Researcher: The target is the B5 domain of the Bacillus cereus phenylalanine--tRNA ligase beta subunit.

Target sequence: VQERTVSVTAEKVNRVLGTNISASEMGTMFTNLKFPFTEVEGTFHVNVPARRPDITISEDLVEEVGRLYGYDHIPV

Starting nanobody, numbered sequentially: EVQLVESGGGLVQPGGSLRLSCAASGFTFRLSWMSWVRQAPGKGLEWIGRIRILGKTDYNPSLKSLVTISRDNSKNTLYLQMNSLRAEDTATYYCARDDVRKPMYILGVEALDYWGQGTTVTVSS

Computed backbone of the complex, before any changes:
């Protein structure tokens, strides 16, 4: 299993999830997952490490952001 | 408080169909992966499948042709449709929430953090 780059836009994440997550928040989420990324004009190019072979398409990143955004797992 | 309440169990004849429901509260249901699990009398837990946020499903291969998992986010309800039921499908059926700390490729009961009380399905003539 190799590292790979998966791209997703903040617009797509928010449209699909029905959320208003800022690009800054989204970047923080990828940082917390230890996923290196670059962001250009609202598009995230995320380097998915080999330990996450389950993340291969942009919808997989939408799923990851959505699961993390859910309130049950964010400590105060 | 996370609460999961299953319903729809009962007695059904072999060859019949049944739809189970799971009412969810106390968490953001629409942003959660959800699973069904069953336990036949005297047997271990058997993971049936899950449904993701975007509706994609992952099924236990041995059960894939017999079950369909769906969700209605407007009603905070998870469903399990079962068809062509057999005596070996007699079990207590549980709905459960997938643990966000587990990656997508972790399948089965180890991926679940909250469980309902279960609803009993008996398949008998």
């Amino acid at each position: 299993v190799q590292e790979r780059t998966v791209s997703v836009t903040a617009e797509k994440v928010n449209r699909v999830l029905g959320t208003n997550i800022s690009a800054s928040e989204m970047g923080t989420m990828f940082t917390n997952l230890k996923f290196p990324f670059t962001e250009v004009e609202g598009t995230f190019h995320v380097n998915v490490p080999a330990r996450r072979p389950d993340i291969t398409i942009s919808e997989d990143l939408v799923e990851e952001v959505g699961r993390l955004y859910g309130y049950d797992h964010i400590p105060v | 408080e996370v609460q999961l309440v299953e319903s729809g169990g009962g007695l059904v004849q072999p060859g019949g169909s049944l739809r189970l429901s799971c009412a969810a509260s106390g968490f953001t249901f629409r942003l959660s992966w959800m699973s069904w699990v069953r336990q036949a009398p005297g047997k271990g837990l058997e993971w049936i499948g899950r449904i993701r946020i975007l509706g994609k499903t992952d099924y236990n291969p041995s059960l894939k042709s017999l079950v369909t998992i769906s969700r209605d986010n407007s009603k905070n309800t998870l469903y399990l449709q079962m068809n062509s039921l057999r005596a070996e499908d007699t079990a207590t059926y549980y709905c459960a929430r997938d643990d966000v700390r587990k990656p997508m490729y972790i399948l089965g009961v180890e991926a679940l953090d909250y469980w309902g009380q279960g609803t009993t399905v008996t398949v008998s003539s």

Modeller: Every structure and binding effect here is a computer prediction, not a measurement.

Researcher: What happens with the binder mutations Thr28 to Arg in CDR1 and Leu54 to Tyr in CDR2?

Modeller: The candidate comes out far behind in the prediction. Thr28 has no stable contact, but Leu54 sits against target Val16, Glu59, Val62 and Glu63. Tyrosine may be too bulky there, though the candidate cannot be placed reliably and neither mutation is isolated.

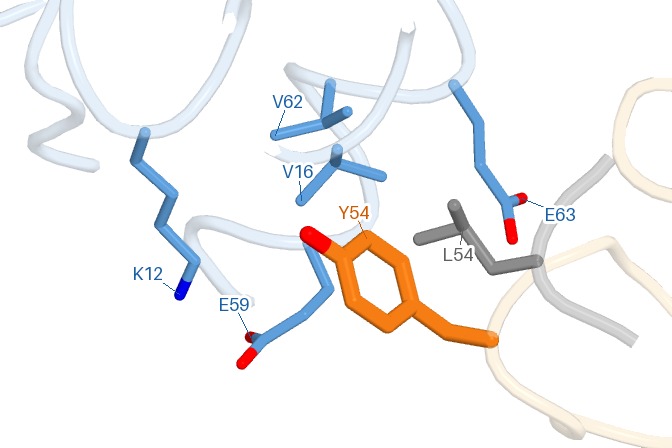
Leu54 to Tyr, with the old side chain gray, the new one orange, and target Lys12, Val16, Glu59, Val62 and Glu63 blue. Each close-up shows one of several predicted models, with close polar atoms joined by dashes; the discussion ignores those that don't recur across predictions.

Researcher: And Trp33 to Phe, in CDR1?

Modeller: It comes out ahead and becomes the parent sequence. Phenylalanine gives up tryptophan's hydrogen bond to target Glu63 but still lies against Glu63 and Arg67 on a helix. Binder Arg52 gains a salt bridge to Glu63 and Val100 reaches target Leu68, so the smaller ring may let its neighbours settle.

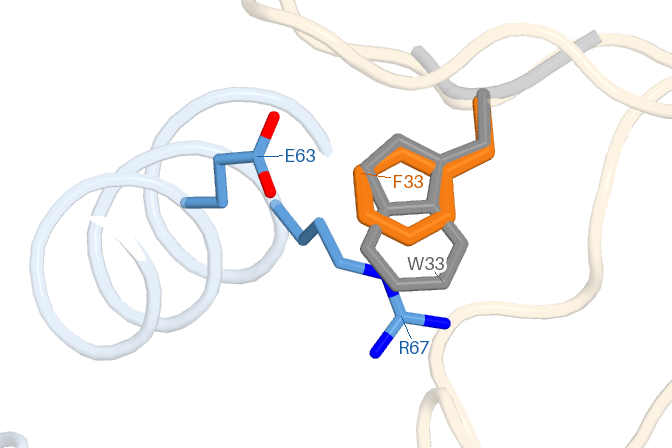
Trp33 to Phe beside target Glu63 and Arg67.

Researcher: What about Thr28 to Tyr with Leu31 to Asn, both in CDR1?

Modeller: That pair falls far behind. Position 28 trades a hydrogen bond to the target's His73 backbone for contact with Gly70. Leu31 rests on target Leu17 and Gly70, whereas polar asparagine only grazes that patch, a plausible cost.

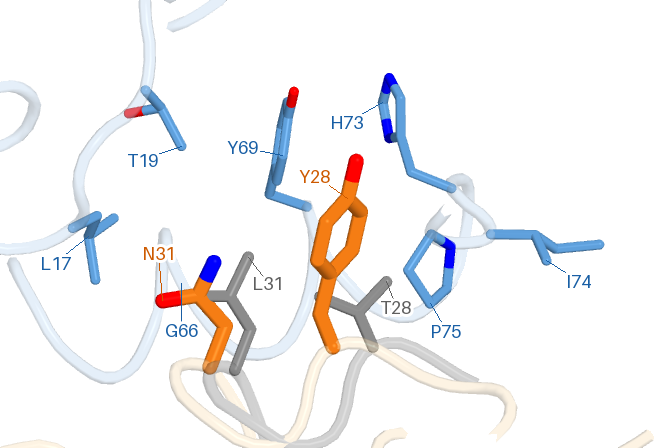
Leu31 to Asn and Thr28 to Tyr near target Leu17, Tyr69, His73 and Pro75.

Researcher: How does Phe33 to Arg fare?

Modeller: Far behind. Despite its complementary charge, arginine hardly reaches target Glu63. The ring's packing on Glu63 and Arg67 disappears, as does binder Arg52's salt bridge, suggesting that shape matters more here than added charge.

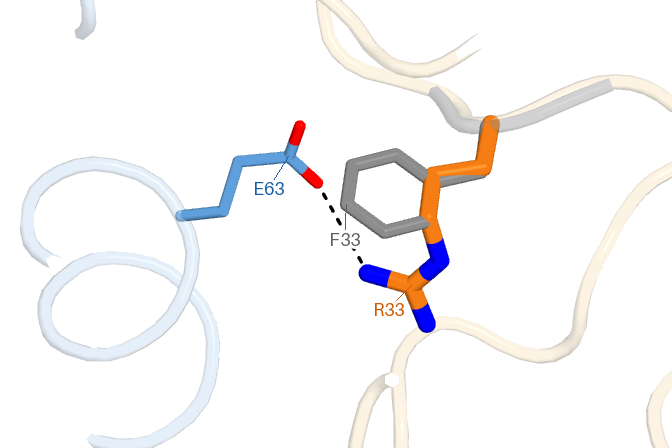
Phe33 to Arg near target Glu63, with the old binder overlaid on the new pose.

Researcher: Suppose we combine Leu31 to Phe and Phe33 to Ile?

Modeller: The prediction puts that far behind. Phe31 adds contacts with target Thr19, Gly66 and Tyr69, while Ile33 keeps Arg67 but loses Glu63. Binder Ile53 and Leu54 also leave target Arg67 and Glu59, respectively, which suggests a disturbed CDR2.

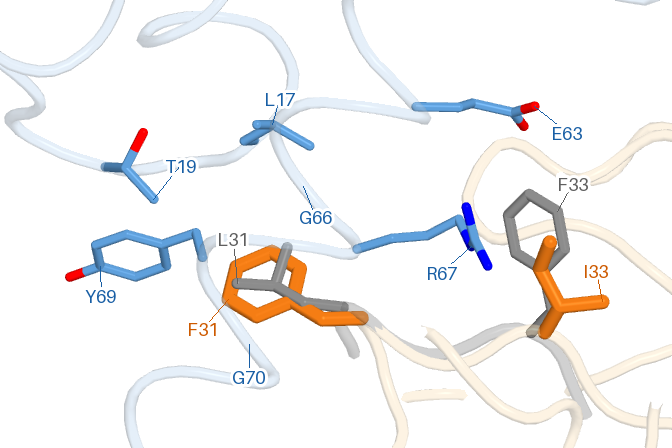
Leu31 to Phe and Phe33 to Ile with target Leu17, Glu63, Arg67 and Tyr69.

Researcher: What of Arg30 to His in CDR1 with Tyr105 to Phe in CDR3?

Modeller: It finishes about level, so the parent sequence stays. Histidine loses arginine's hydrogen bonds to the target backbone at Leu17 and Gly18, while either ring at 105 covers target Pro53 and Asp54. Those bonds and the tyrosine hydroxyl appear dispensable, unless the effects cancel.

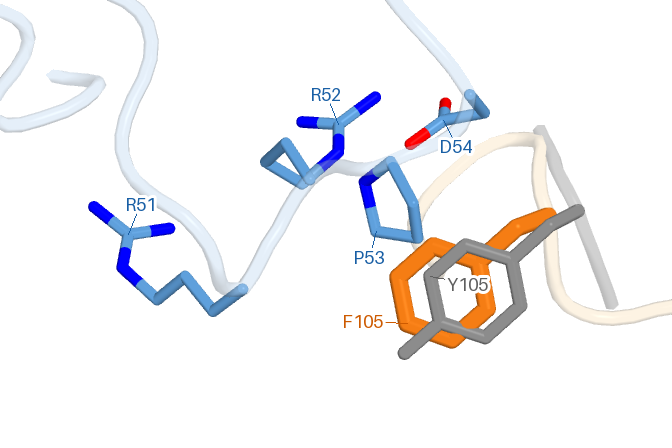
Tyr105 to Phe beside target Arg51, Arg52, Pro53 and Asp54.

Researcher: And Gly26 to Lys, in CDR1?

Modeller: Essentially a tie, and it is not kept. Glycine skims target Ile74 and Pro75, and lysine only brushes Pro75, as might be expected at the interface's rim.

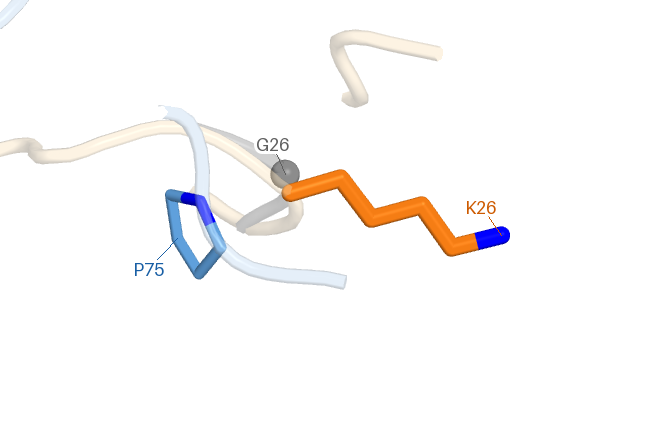
Gly26 to Lys near target Pro75.

Researcher: What does Leu31 to Phe do alone?

Modeller: It comes out far behind. The ring keeps target Leu17 and Gly70 and adds Thr19, Gly66 and Tyr69, but binder Thr28 and Arg30 lose hydrogen bonds and Leu54 leaves target Glu59. The extra bulk probably displaces its neighbours.

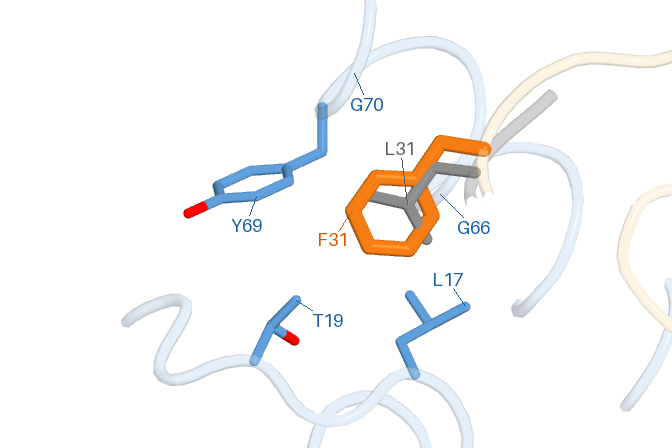
Leu31 to Phe among target Leu17, Thr19, Gly66, Tyr69 and Gly70.

Researcher: And Phe33 to Ile alone?

Modeller: This candidate lands behind. Isoleucine loses target Glu63 and scarcely meets Arg67, and a new salt bridge from binder Asp98 to Arg67 does not compensate. A branched hydrophobic side chain apparently cannot replace the flat ring.

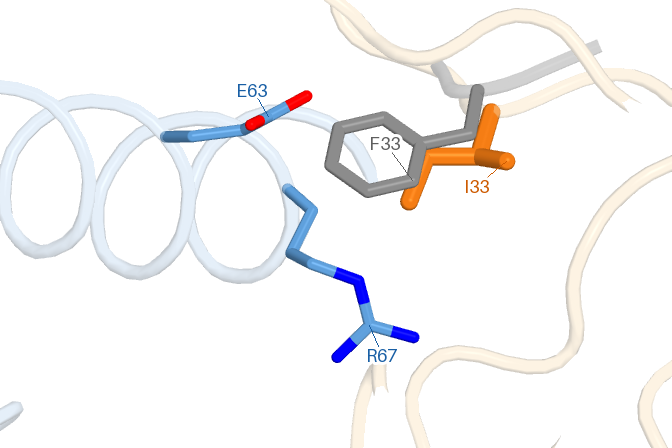
Phe33 to Ile beside target Glu63 and Arg67.

Researcher: How about Thr28 to Ile?

Modeller: That comes out ahead in the prediction and is carried forward. The hydrogen bond to the target's His73 backbone gives way to packing against Gly70, His73 and Pro75, and binder Leu31 gains target Tyr69. Covering this surface seems worth more than the bond.

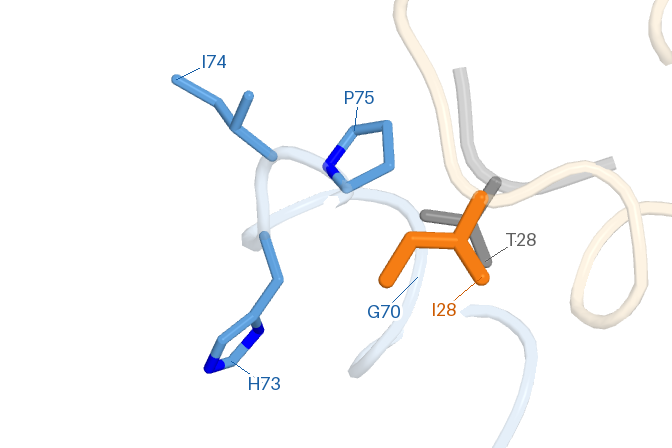
Thr28 to Ile with target Gly70, His73, Ile74 and Pro75.

Researcher: What follows from Ile53 to Ser, in CDR2?

Modeller: It falls behind. Serine keeps the backbone hydrogen bond to target Glu63 and adds one from its hydroxyl, but gives up isoleucine's packing on Glu63, Gly66 and Arg67. Glycine leaves room on a helix surface, which serine is probably too small to fill.

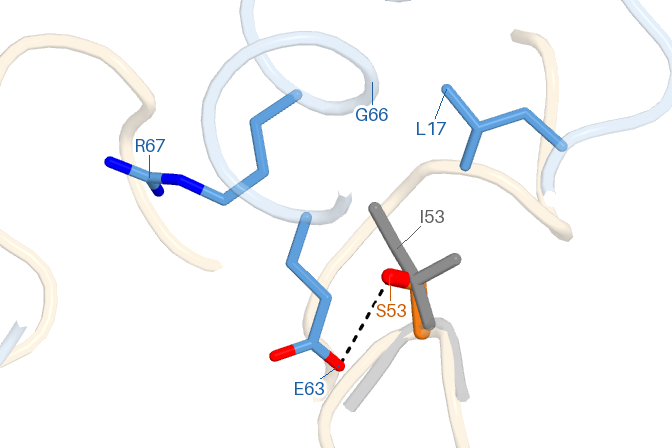
Ile53 to Ser near target Leu17, Glu63, Gly66 and Arg67.

Researcher: And Ile53 to Tyr, with Pro103 to Ser in CDR3?

Modeller: Far behind the parent sequence, in which Ile53 fits against the helix and Pro103 touches the target's Arg52. No dependable binding arrangement emerges, so contacts cannot show which mutation is responsible.

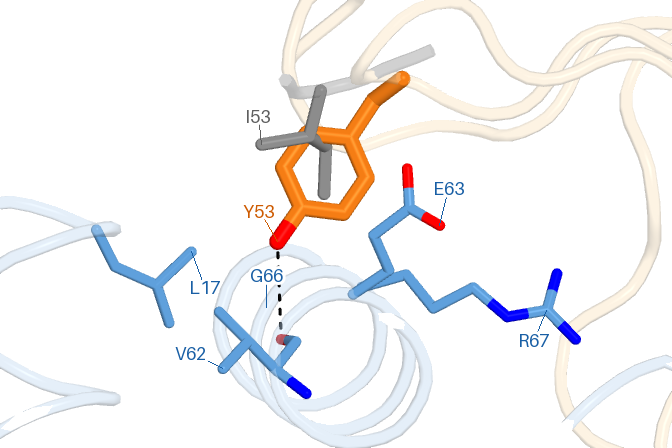
Ile53 to Tyr near target Leu17, Val62, Glu63, Gly66 and Arg67.

Researcher: What about Asp98 to Glu with Lys102 to Pro, both in CDR3?

Modeller: Together they come out ahead, and both join the parent sequence. Glu98 only brushes target Arg67, where aspartate has no stable contact, and Pro102 loses lysine's backbone hydrogen bond to Arg67. However, binder Arg97 now leans on target Tyr71, and Arg101 hydrogen-bonds to it. The loop may be reshaped, but neither mutation can take sole credit.

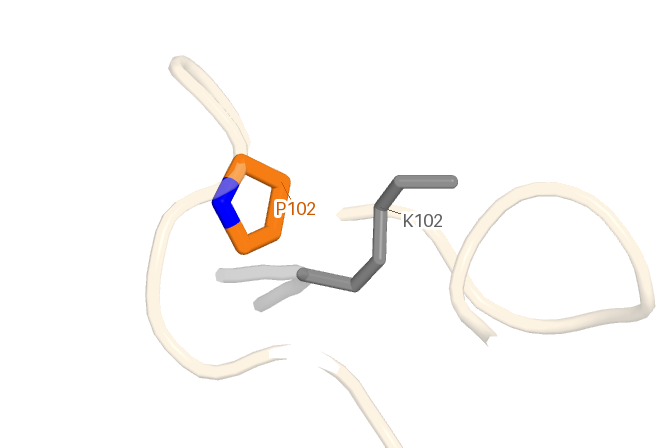
Lys102 to Pro, with no target residue close enough to draw.

Researcher: How does Asp99 to Lys do, in the same loop?

Modeller: It draws level and is not adopted. Either residue bonds to target Arg67 through its backbone, which may explain why reversing the charge matters little. Binder Arg101 exchanges its Tyr71 hydrogen bond for a salt bridge with target Asp72.

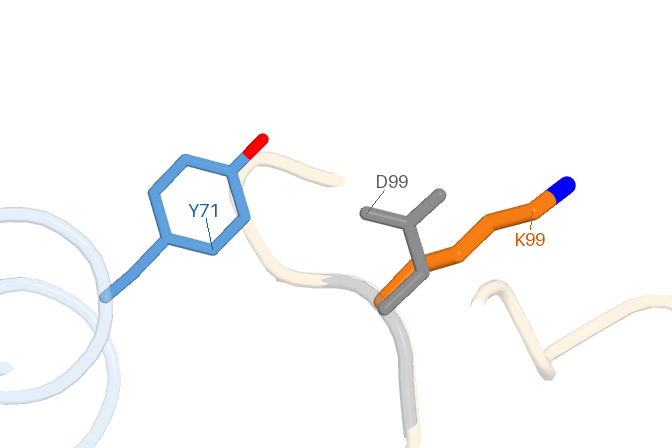
Asp99 to Lys near target Tyr71.

Researcher: And Ile28 to Asn?

Modeller: Neither ahead nor behind, so isoleucine stays. Asparagine still covers target Gly70 and Pro75, and hydrogen-bonds to the His73 backbone instead of packing there. The position apparently need not be hydrophobic.

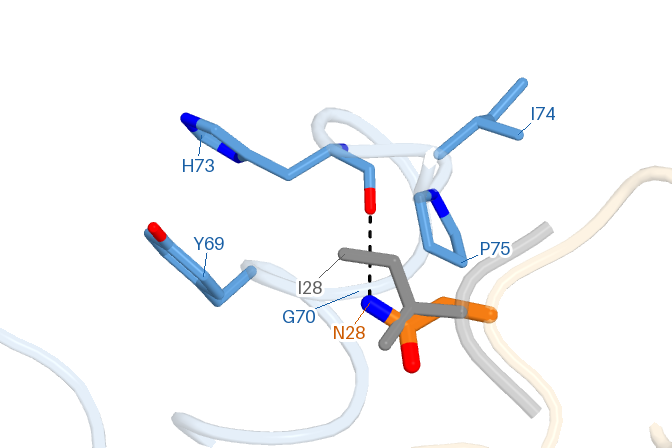
Ile28 to Asn with target Gly70, His73 and Pro75.

Researcher: What about Asp99 to Ser?

Modeller: The prediction is about even, leaving the parent sequence unchanged. The backbone bond to target Arg67 persists, while target Tyr71 loses its bond with binder Arg101 and gains contacts with Ser32 and Glu98.

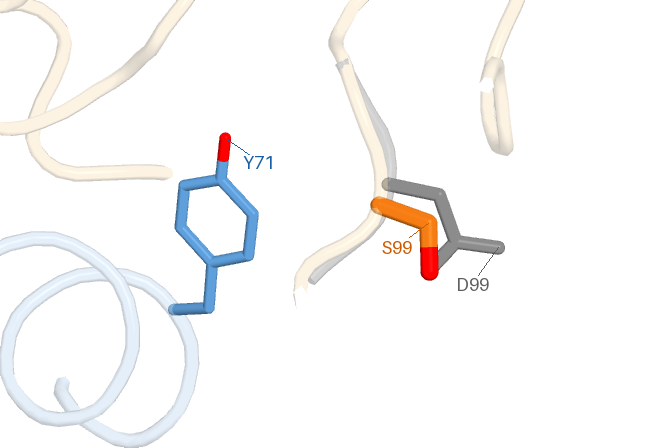
Asp99 to Ser near target Tyr71.

Researcher: Suppose Ile28 to Leu comes with Phe33 to Ile?

Modeller: That candidate ends up far behind. Leu28 keeps target Gly70 and Pro75 and swaps His73 for Tyr69. Ile33 loses target Glu63, and binder Ile53's backbone bond to Glu63 breaks. Ile33 is unfavorable alone in an earlier parent sequence, so leucine's share is unclear.

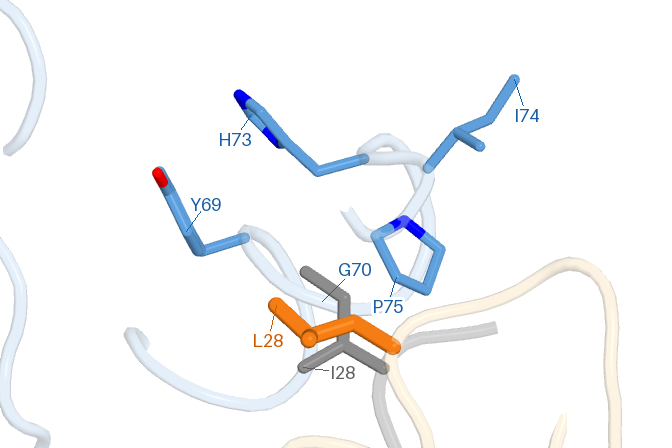
Ile28 to Leu with target Tyr69, Gly70, His73 and Pro75.

Researcher: And Phe33 to Asp with Asp99 to Tyr?

Modeller: They come out far behind. Asp33 makes only glancing contact with target Arg67, despite the opposite charge, and Tyr99 trades the backbone bond to Arg67 for packing on target Tyr71. Losing the ring at 33 likely contributes.

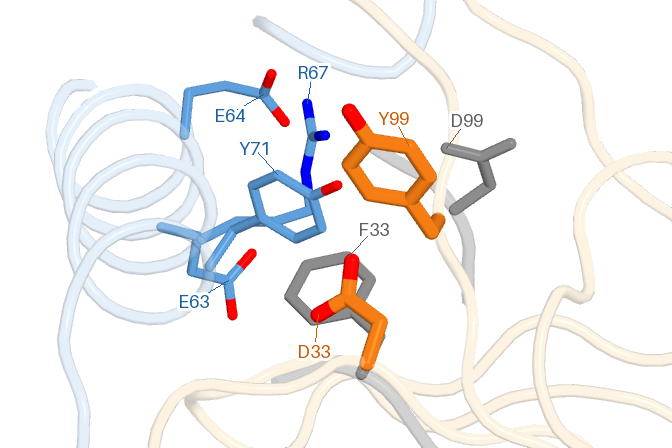
Phe33 to Asp and Asp99 to Tyr with target Glu63, Glu64, Arg67 and Tyr71.

Researcher: What does Ile53 to Lys do?

Modeller: It drops far behind. Lysine touches target Glu63 without forming a salt bridge, and loses the backbone bond and the contacts with Gly66 and Arg67. Binder Leu31 also comes off its patch, so the long, charged side chain seems to unsettle CDR1 too.

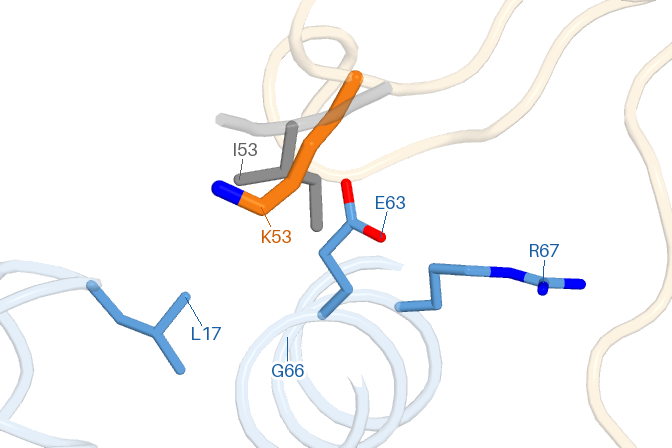
Ile53 to Lys near target Leu17, Glu63, Gly66 and Arg67.

Researcher: Which design is best overall?

Modeller: The one carrying Thr28 to Ile, Trp33 to Phe, Asp98 to Glu and Lys102 to Pro. It comes out far ahead of the start in the prediction, with a confidently modelled interface.

Final sequence: EVQLVESGGGLVQPGGSLRLSCAASGFIFRLSFMSWVRQAPGKGLEWIGRIRILGKTDYNPSLKSLVTISRDNSKNTLYLQMNSLRAEDTATYYCAREDVRPPMYILGVEALDYWGQGTTVTVSS

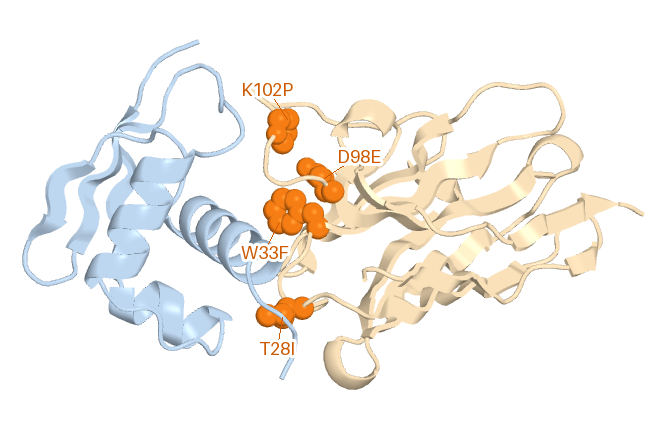
The final complex, with the target pale blue, the binder pale orange and the mutated side chains as orange spheres.

Researcher: So what does this target want from a binder?

Modeller: The predictions favor a close fit around the target helix bearing Glu63 and Arg67. On the binder, that means a phenyl ring at 33, aliphatic Ile53 and Leu54 with their backbones bonded to Glu63, and Arg52 forming salt bridges with target Asp60 and Glu63. Leucine suits position 31, against target Leu17, Tyr69 and Gly70, while isoleucine or asparagine at 28 covers Gly70 and Pro75.

In CDR3, they favor Glu98 and Pro102 together, with Arg97, Val100 and Arg101 around target Tyr71 and a ring at 105 on target Pro53 and Asp54. Position 99 bonds through its backbone and accepts aspartate, lysine or serine.

They argue against phenylalanine at 31, non-aromatic replacements at 33, and serine or lysine at 53. At 33 and 53, a complementary charge or an extra hydrogen bond does not appear to repay lost packing.